# Editing a minibinder against acylphosphatase

The target is an acylphosphatase from Secundilactobacillus, an enzyme that hydrolyzes acyl phosphates.

Target sequence: MSAYQLTVYGRVQGVGFRWSTLRLATEMKMAGTVKNLLDGSVQIVIEGPEEKIAVFIEKLEHNLTPFAKVSSIDKQPIPNQNLTDFQIID

Starting binder, 73 residues: DEFTQRGENGEVYTEKEILKMITPPNPSPKKEFLKSKKLRSLVRKVKKAMKNRDEKKVGKYLKKFFIEVDKQF

The predicted pose of the binder on its target:
Amino acid sequence: MSAYQLTVYGRVQGVGFRWSTLRLATEMKMAGTVKNLLDGSVQIVIEGPEEKIAVFIEKLEHNLTPFAKVSSIDKQPIPNQNLTDFQIID
Amino acid sequence: DEFTQRGENGEVYTEKEILKMITPPNPSPKKEFLKSKKLRSLVRKVKKAMKNRDEKKVGKYLKKFFIEVDKQF
């Protein structure tokens, strides 16, 4: 089990990206959080097996909403947070 | 045969995928979603537009839905 903090850049605020990220994580049965940052990016905490995290990131880059466009994702390892669900946070 | 919608990002989406996008995900935001008459109205408009195979209206109302959901959540 691994945990990462992802910072997602692009046209990702005001386009339903957090809502769709919550849906994706829930479908994949992954725990974590998602929030908007003041610089216009989206911060995600995601926990799970490395293989599932790789699939989650690949899906973030494509097809989440018709109106979002991801430019890049920074990935930083973090300690496991022992989260039990996925939530949109402030 | 099957309704499809092209996004502004160039991707193509099926009716099933669009229906999933506008359904509240499991329970965390569901209570607040059900309280919003505006979100429920936009869901109905997207569904009606898909039933009528009106791609322009689907795009219009789906975009409004995402703007509104981003304001509320």
């Amino acid at each position: 089990m691994s945990a990462y903090q992802l910072t997602v850049y692009g046209r990702v605020q005001g386009v339903g990206f957090r809502w769709s990220t919550l849906r994706l994580a829930t479908e994949m049965k992954m725990a974590g959080t998602v929030k908007n940052l003041l610089d216009g990016s989206v911060q995600i905490v995601i926990e799970g097996p490395e293989e599932k995290i790789a699939v989650f990131i690949e899906k973030l880059e494509h097809n989440l909403t018709p109106f979002a466009k991801v430019s890049s994702i920074d990935k930083q390892p973090i300690p496991n947070q022992n989260l039990t669900d996925f939530q949109i946070i402030d | 045969d099957e309704f499809t919608q092209r996004g502004e990002n160039g991707e193509v989406y099926t009716e099933k995928e669009i229906l999933k996008m506008i359904t509240p995900p499991n329970p965390s935001p569901k209570k607040e979603f059900l309280k919003s008459k505006k979100l429920r109205s936009l869901v109905r408009k997207v569904k009606k537009a898909m039933k009528n195979r009106d791609e322009k209206k689907v795009g219009k109302y789906l975009k409004k839905f995402f703007i509104e959901v981003d304001k509320q959540f």

The target's site includes a loop spanning Gln13 to Gly16, a helix bearing Arg18, Trp19, Leu22 and Arg23, and another loop containing Thr65, Pro66 and Phe67. All structures and binding effects here are computed predictions, not measurements.

Every edit is to the binder, and each variant is compared with its parent, the best design so far.

## Leu62Tyr

Problem: Is Leu62Tyr an improvement or a regression?

Solution: A predicted regression. In the binder's fourth helix, tyrosine touches the target's Pro66 and Phe67 just as leucine does, while binder Tyr13 loses its hydrogen bond to the target's Thr65 backbone. The bulkier ring may disturb the surrounding fit.

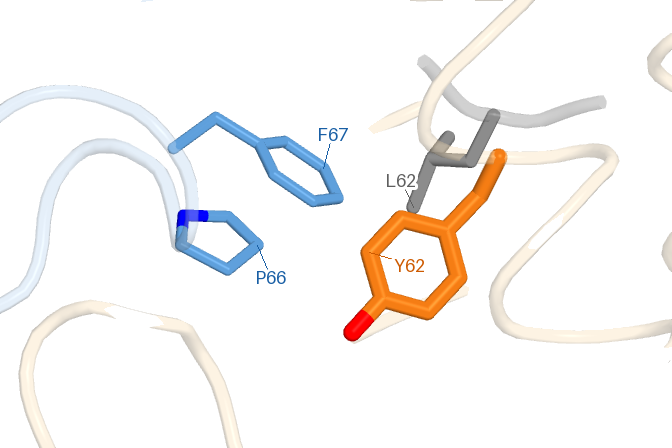
Leu62Tyr beside Pro66 and Phe67, with the old side chain gray, the new one orange and target residues blue. Throughout, dashed lines are the polar contacts of just the one model drawn; some don't hold up in repeat predictions, and the text doesn't count them.

## Phe65Tyr

Problem: What is Phe65Tyr likely to do to binding?

Solution: Likely nothing. This fourth-helix residue goes from grazing the target's Trp19 to hydrogen bonding with it. Binder Met21 loses its own bond to that tryptophan, so the changes may cancel.

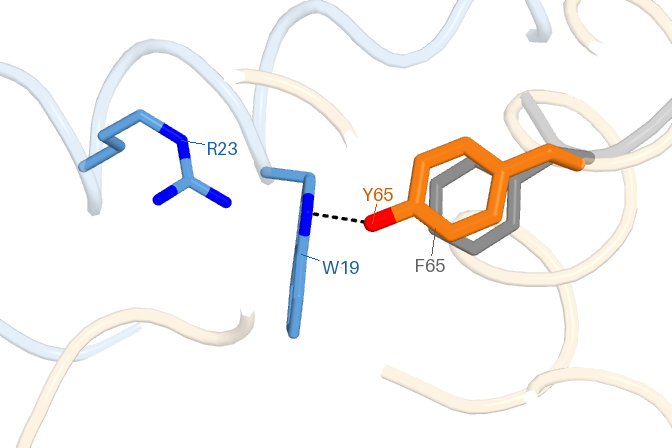
Phe65Tyr with target Trp19 and Arg23.

## Glu8Arg + Phe65Leu

Problem: Does Glu8Arg + Phe65Leu make the binder stickier?

Solution: No, it is predicted to be less sticky. Loop residue 8 keeps its backbone bond to the target's Pro66 but brings a positive charge near the target's Arg11, plausibly causing repulsion. Leucine at 65 also gives up the light touch on target Trp19.

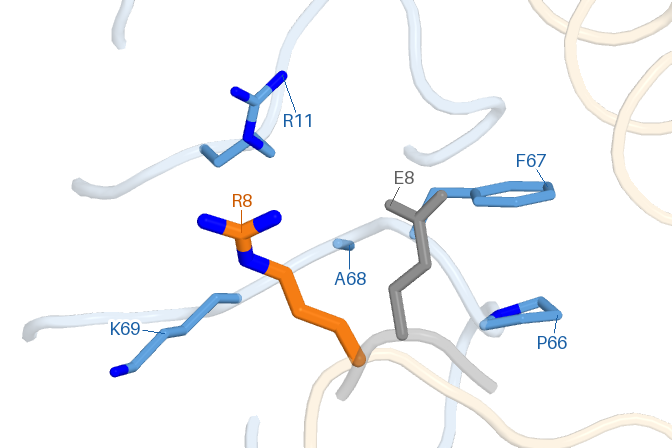
Glu8Arg with target Arg11, Pro66 and Phe67.

## Tyr13Phe + Lys63Tyr + Phe66Asn

Problem: Is Tyr13Phe + Lys63Tyr + Phe66Asn a gain, a loss or a wash?

Solution: A computed loss. Strand residue 13 loses its hydrogen bond to the target's Thr65, while helix residue 63 still meets target Phe67. Asparagine at 66 adds a backbone bond to target Gly16 but leaves Thr65, and probably fills this largely nonpolar patch less well than a ring.

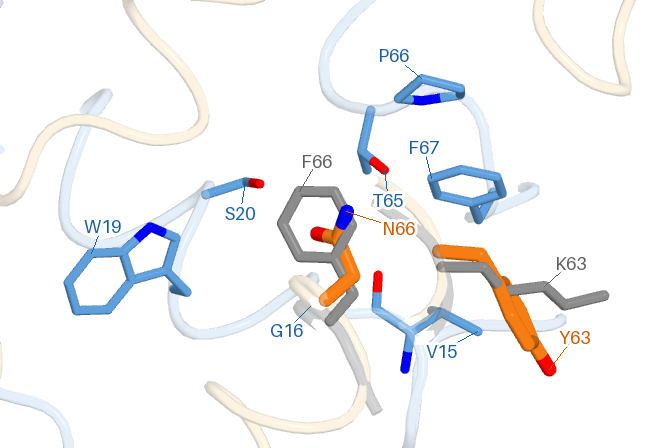
Phe66Asn and Lys63Tyr with target Val15, Gly16, Thr65 and Phe67.

## Phe33Tyr

Problem: How does Phe33Tyr alter the interaction?

Solution: The predicted interaction is essentially unaltered. Either ring in this second-helix position rests against the target's Trp19. The hydroxyl seems tolerated, although binder Asn9 and Pro29 lose contacts.

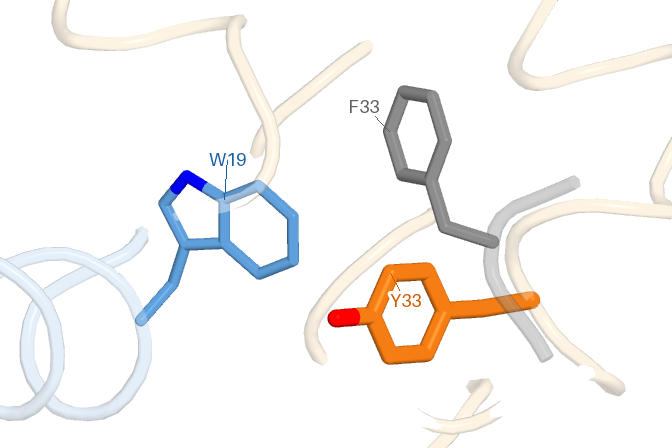
Phe33Tyr beside target Trp19.

## Glu11Leu + Pro29Phe + Phe66Trp

Problem: Is the binder worse after Glu11Leu + Pro29Phe + Phe66Trp?

Solution: Yes, it is expected to bind worse. Strand residue 11 still touches the target's Asn63, phenylalanine at 29 additionally reaches target Ile88, and tryptophan at 66 trades target Thr65 for Trp19. Binder Phe33 and Leu62 each lose a contact, suggesting that the larger rings crowd their neighbors.

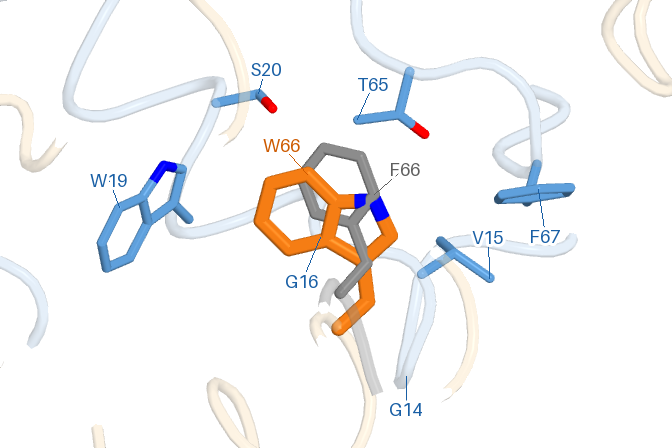
Phe66Trp with target Val15, Gly16, Trp19 and Phe67.

## Leu62Phe + Ile67Met + Phe73Tyr

Problem: Does Leu62Phe + Ile67Met + Phe73Tyr improve on the parent or regress?

Solution: It regresses in the prediction. Binder positions 62 and 67 keep the same partners, while the terminal tyrosine adds contacts with the target's Arg18 and Ile88. The contacts leave the decline unexplained, though a ring at 62 also fared poorly alone.

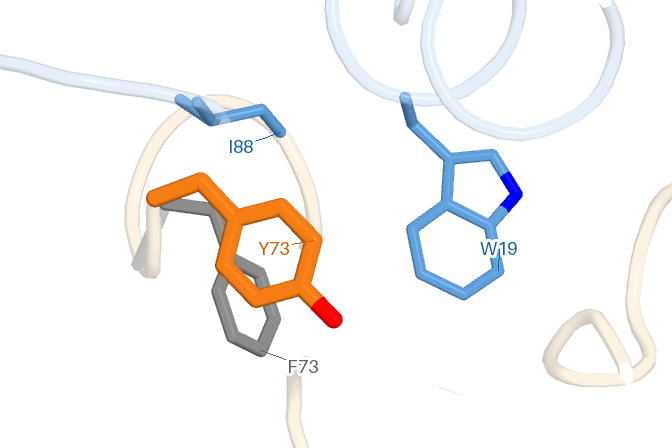
Phe73Tyr with target Trp19 and Ile88.

## Tyr13Phe + Gln72Leu

Problem: What is the likely effect of Tyr13Phe + Gln72Leu on binding?

Solution: It likely enhances binding, and this variant becomes the parent. Phenylalanine at 13 lies against the target's Thr65 and Pro66 without tyrosine's hydrogen bond, so that bond appears dispensable. Position 72 has no steady target contact either way, though leucine might stabilize the fourth helix. Neither edit can be credited alone.

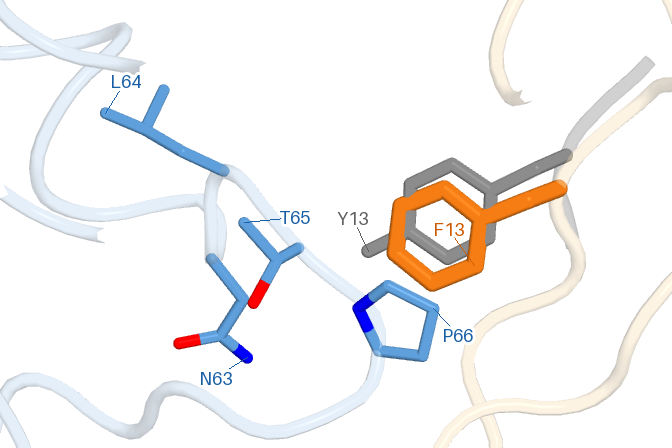
Tyr13Phe with target Asn63, Thr65 and Pro66.

## Phe13Ser + Asp70Met

Problem: Is the binder stickier with Phe13Ser + Asp70Met?

Solution: No, it is modelled as far less sticky. Serine at 13 loses hold of the target's Thr65 and Pro66. Methionine at 70, in the fourth helix, gives up aspartate's hydrogen bond to the target's Gly14 backbone and salt bridge with Arg18, touching Val15 and Phe67 instead. The binder shifts position, perhaps because two anchors go at once.

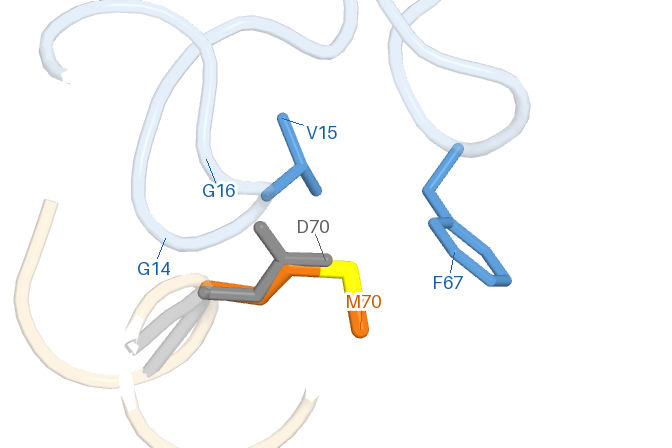
Asp70Met near target Gly14, Val15 and Phe67, with the old binder laid onto the new pose.

## Glu8Leu + Asn9Leu + Ile18Tyr

Problem: Gain, loss or wash for Glu8Leu + Asn9Leu + Ile18Tyr?

Solution: A predicted loss. The two loop leucines forfeit a salt bridge with the target's Arg11 and hydrogen bonds to its Pro66 and Ala68 backbone. Tyrosine in the first helix meets target Pro66 more fully, but apparently cannot make up for those polar links.

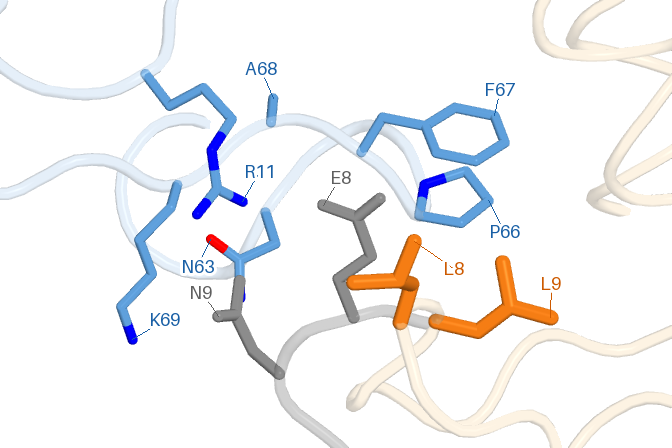
Glu8Leu and Asn9Leu with target Arg11, Pro66, Ala68 and Lys69.

## Asn9Glu + Pro25Ile + Phe66Lys

Problem: How does Asn9Glu + Pro25Ile + Phe66Lys change the interaction?

Solution: The computed interaction is greatly diminished. No reliable binding arrangement emerges, so new contacts cannot be read. In the parent, Asn9 bonds to the target's Ala68, Pro25 nestles against the target helix, and Phe66 covers target Val15 and Phe67. Placing a charge on that last patch is one plausible cost.

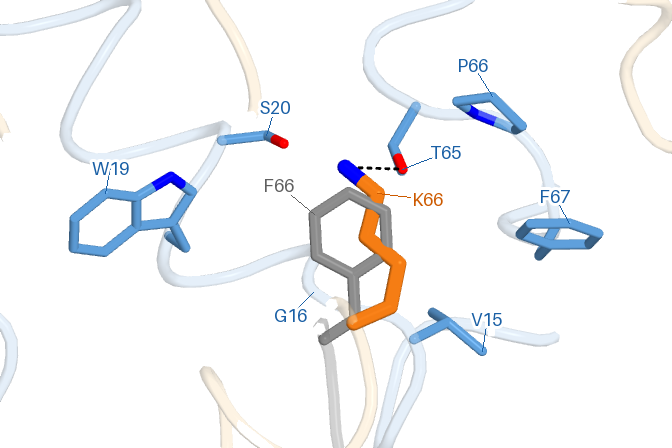
Phe66Lys with target Val15, Gly16, Thr65 and Phe67.

## Pro29Ala

Problem: Does Pro29Ala leave the binder worse than its parent?

Solution: No, it is predicted to bind better and becomes the parent. Alanine, in the second helix, keeps contact with the target's Trp19 but releases Leu22. Binder Asp70 gains a bond to the target's Val15 backbone while losing its salt bridge. A small, helix-friendly residue may let the binder settle more comfortably.

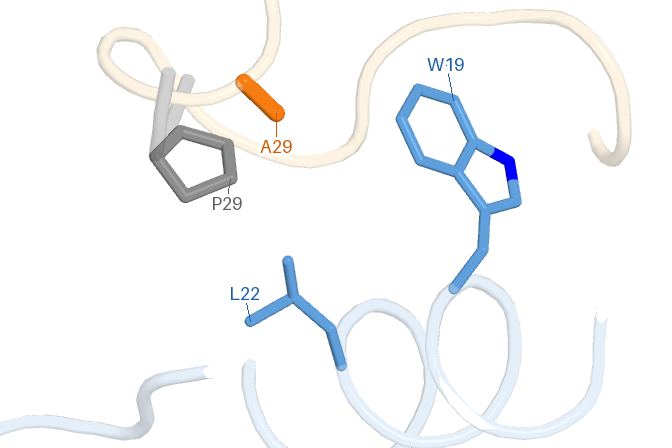
Pro29Ala with target Trp19 and Leu22.

## Lys20Arg + Leu62Trp + Asp70Thr

Problem: Is Lys20Arg + Leu62Trp + Asp70Thr an improvement or a regression?

Solution: A modelled regression. Arginine in the first helix keeps the salt bridge to the target's Glu27 but sits near its positive Arg23. Tryptophan at 62 finds no new partner, and threonine at 70 loses the hydrogen bonds to target Gly14, Val15 and Arg18. Any of these could contribute.

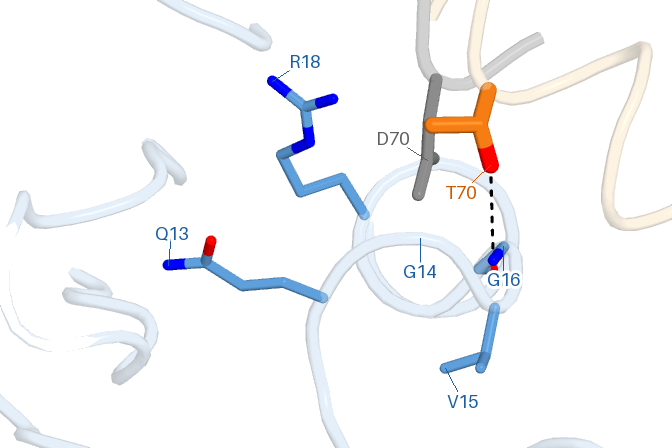
Asp70Thr with target Gly14, Val15 and Arg18.

## Gly7Asn + Phe66Tyr

Problem: What will Gly7Asn + Phe66Tyr probably do to binding?

Solution: It is expected to diminish it. Asparagine in the first strand presses closer to the target's Pro66, and tyrosine at 66 additionally touches target Trp19. However, binder Glu8 and Asn9 lose hydrogen bonds to the target backbone, hinting that their loop is displaced.

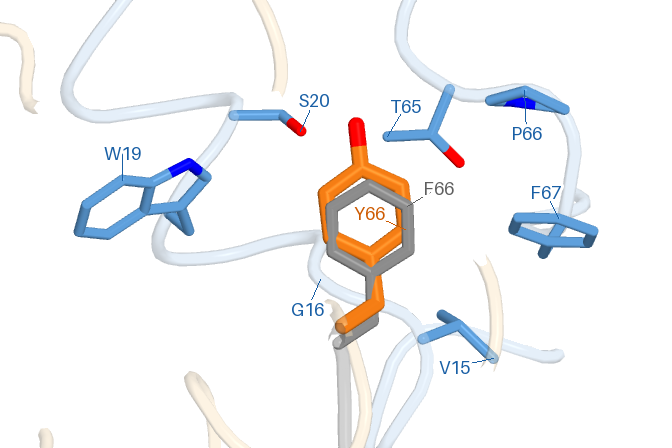
Phe66Tyr with target Val15, Gly16, Trp19 and Phe67.

## Gln5Phe + Glu11Gly + Asn26Thr

Problem: Does Gln5Phe + Glu11Gly + Asn26Thr make for a stickier binder?

Solution: Yes, it is predicted to be stickier, and all three edits carry forward. Strand position 5, previously without a steady contact, now lays a ring against the target's Pro66 and Phe67. Glycine at 11 nearly lets go of target Asn63, while binder Asn9 gains contact there and bonds to the target's Thr65 and Pro66 backbone. Threonine in the loop at 26 settles against target Leu22 and Thr26. Added nonpolar contact and a better-seated loop may both help.

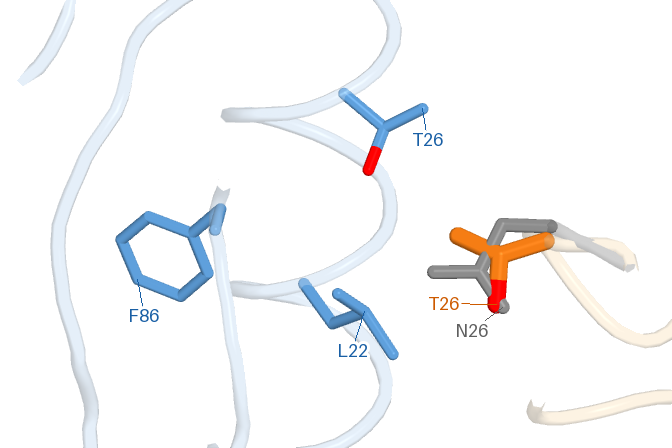
Asn26Thr with target Leu22, Thr26 and Phe86.

## Leu62Asn + Lys63Ile + Asp70Arg

Problem: Is Leu62Asn + Lys63Ile + Asp70Arg a gain, a loss or a wash?

Solution: A large computed loss. Binder positions 62 and 63 still touch the target's Phe67, and isoleucine adds Val15. Arginine at 70 loses the bond to target Gly14 and replaces the salt bridge to Arg18 with like charges, a likely source of harm.

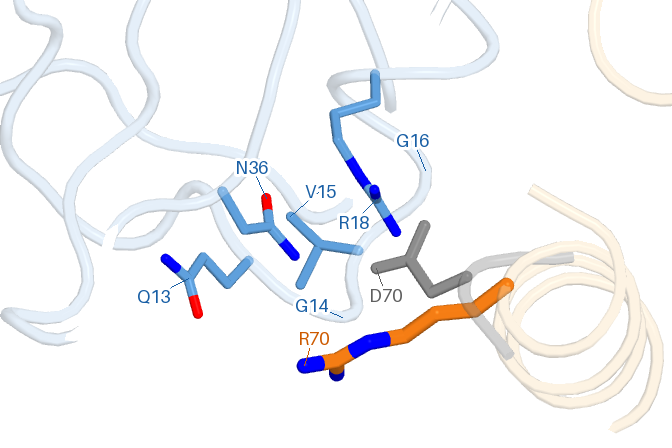
Asp70Arg with target Gly14, Val15 and Arg18.

## What this target wants

The best design carries Gln5Phe + Glu11Gly + Tyr13Phe + Asn26Thr + Pro29Ala + Gln72Leu. It is predicted to bind far better than the start, with a confidently modelled interface.

Final sequence: DEFTFRGENGGVFTEKEILKMITPPTPSAKKEFLKSKKLRSLVRKVKKAMKNRDEKKVGKYLKKFFIEVDKLF

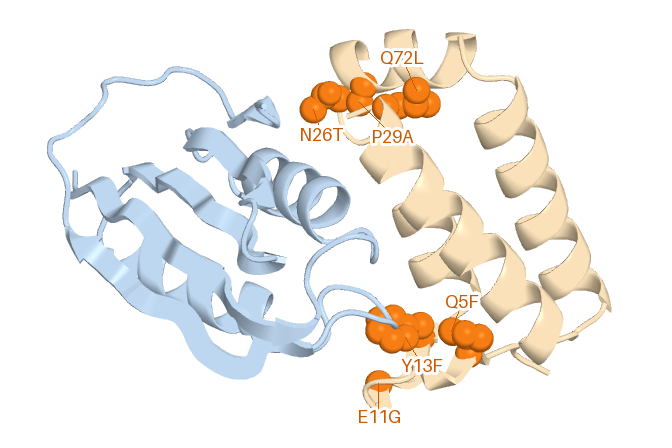
The final complex, with the target pale blue, the binder pale orange and side chains that differ from the start as orange spheres.

The predictions favor nonpolar cover for two target patches. Binder Phe5, Phe13, Met21, Leu62 and Phe66 gather around the target's Pro66 and Phe67. Binder Pro24, Pro25, Ala29, Phe65, Val69 and Phe73 surround the target's Trp19, with small alanine preferred to proline at 29 and tyrosine tolerated at 33 or 65.

They also favor polar anchors. Binder Asp70 engages the target's Gly14 backbone and Arg18, Glu8 and Asn9 bond to the target loop around Pro66, and Lys20 pairs with target Glu27.

The patterns to avoid are rings at binder position 62, positive charges facing the target's arginines, and replacements for binder Asn9, Phe66 or Asp70. Most of these appeared only alongside other edits, so their individual predicted costs remain uncertain.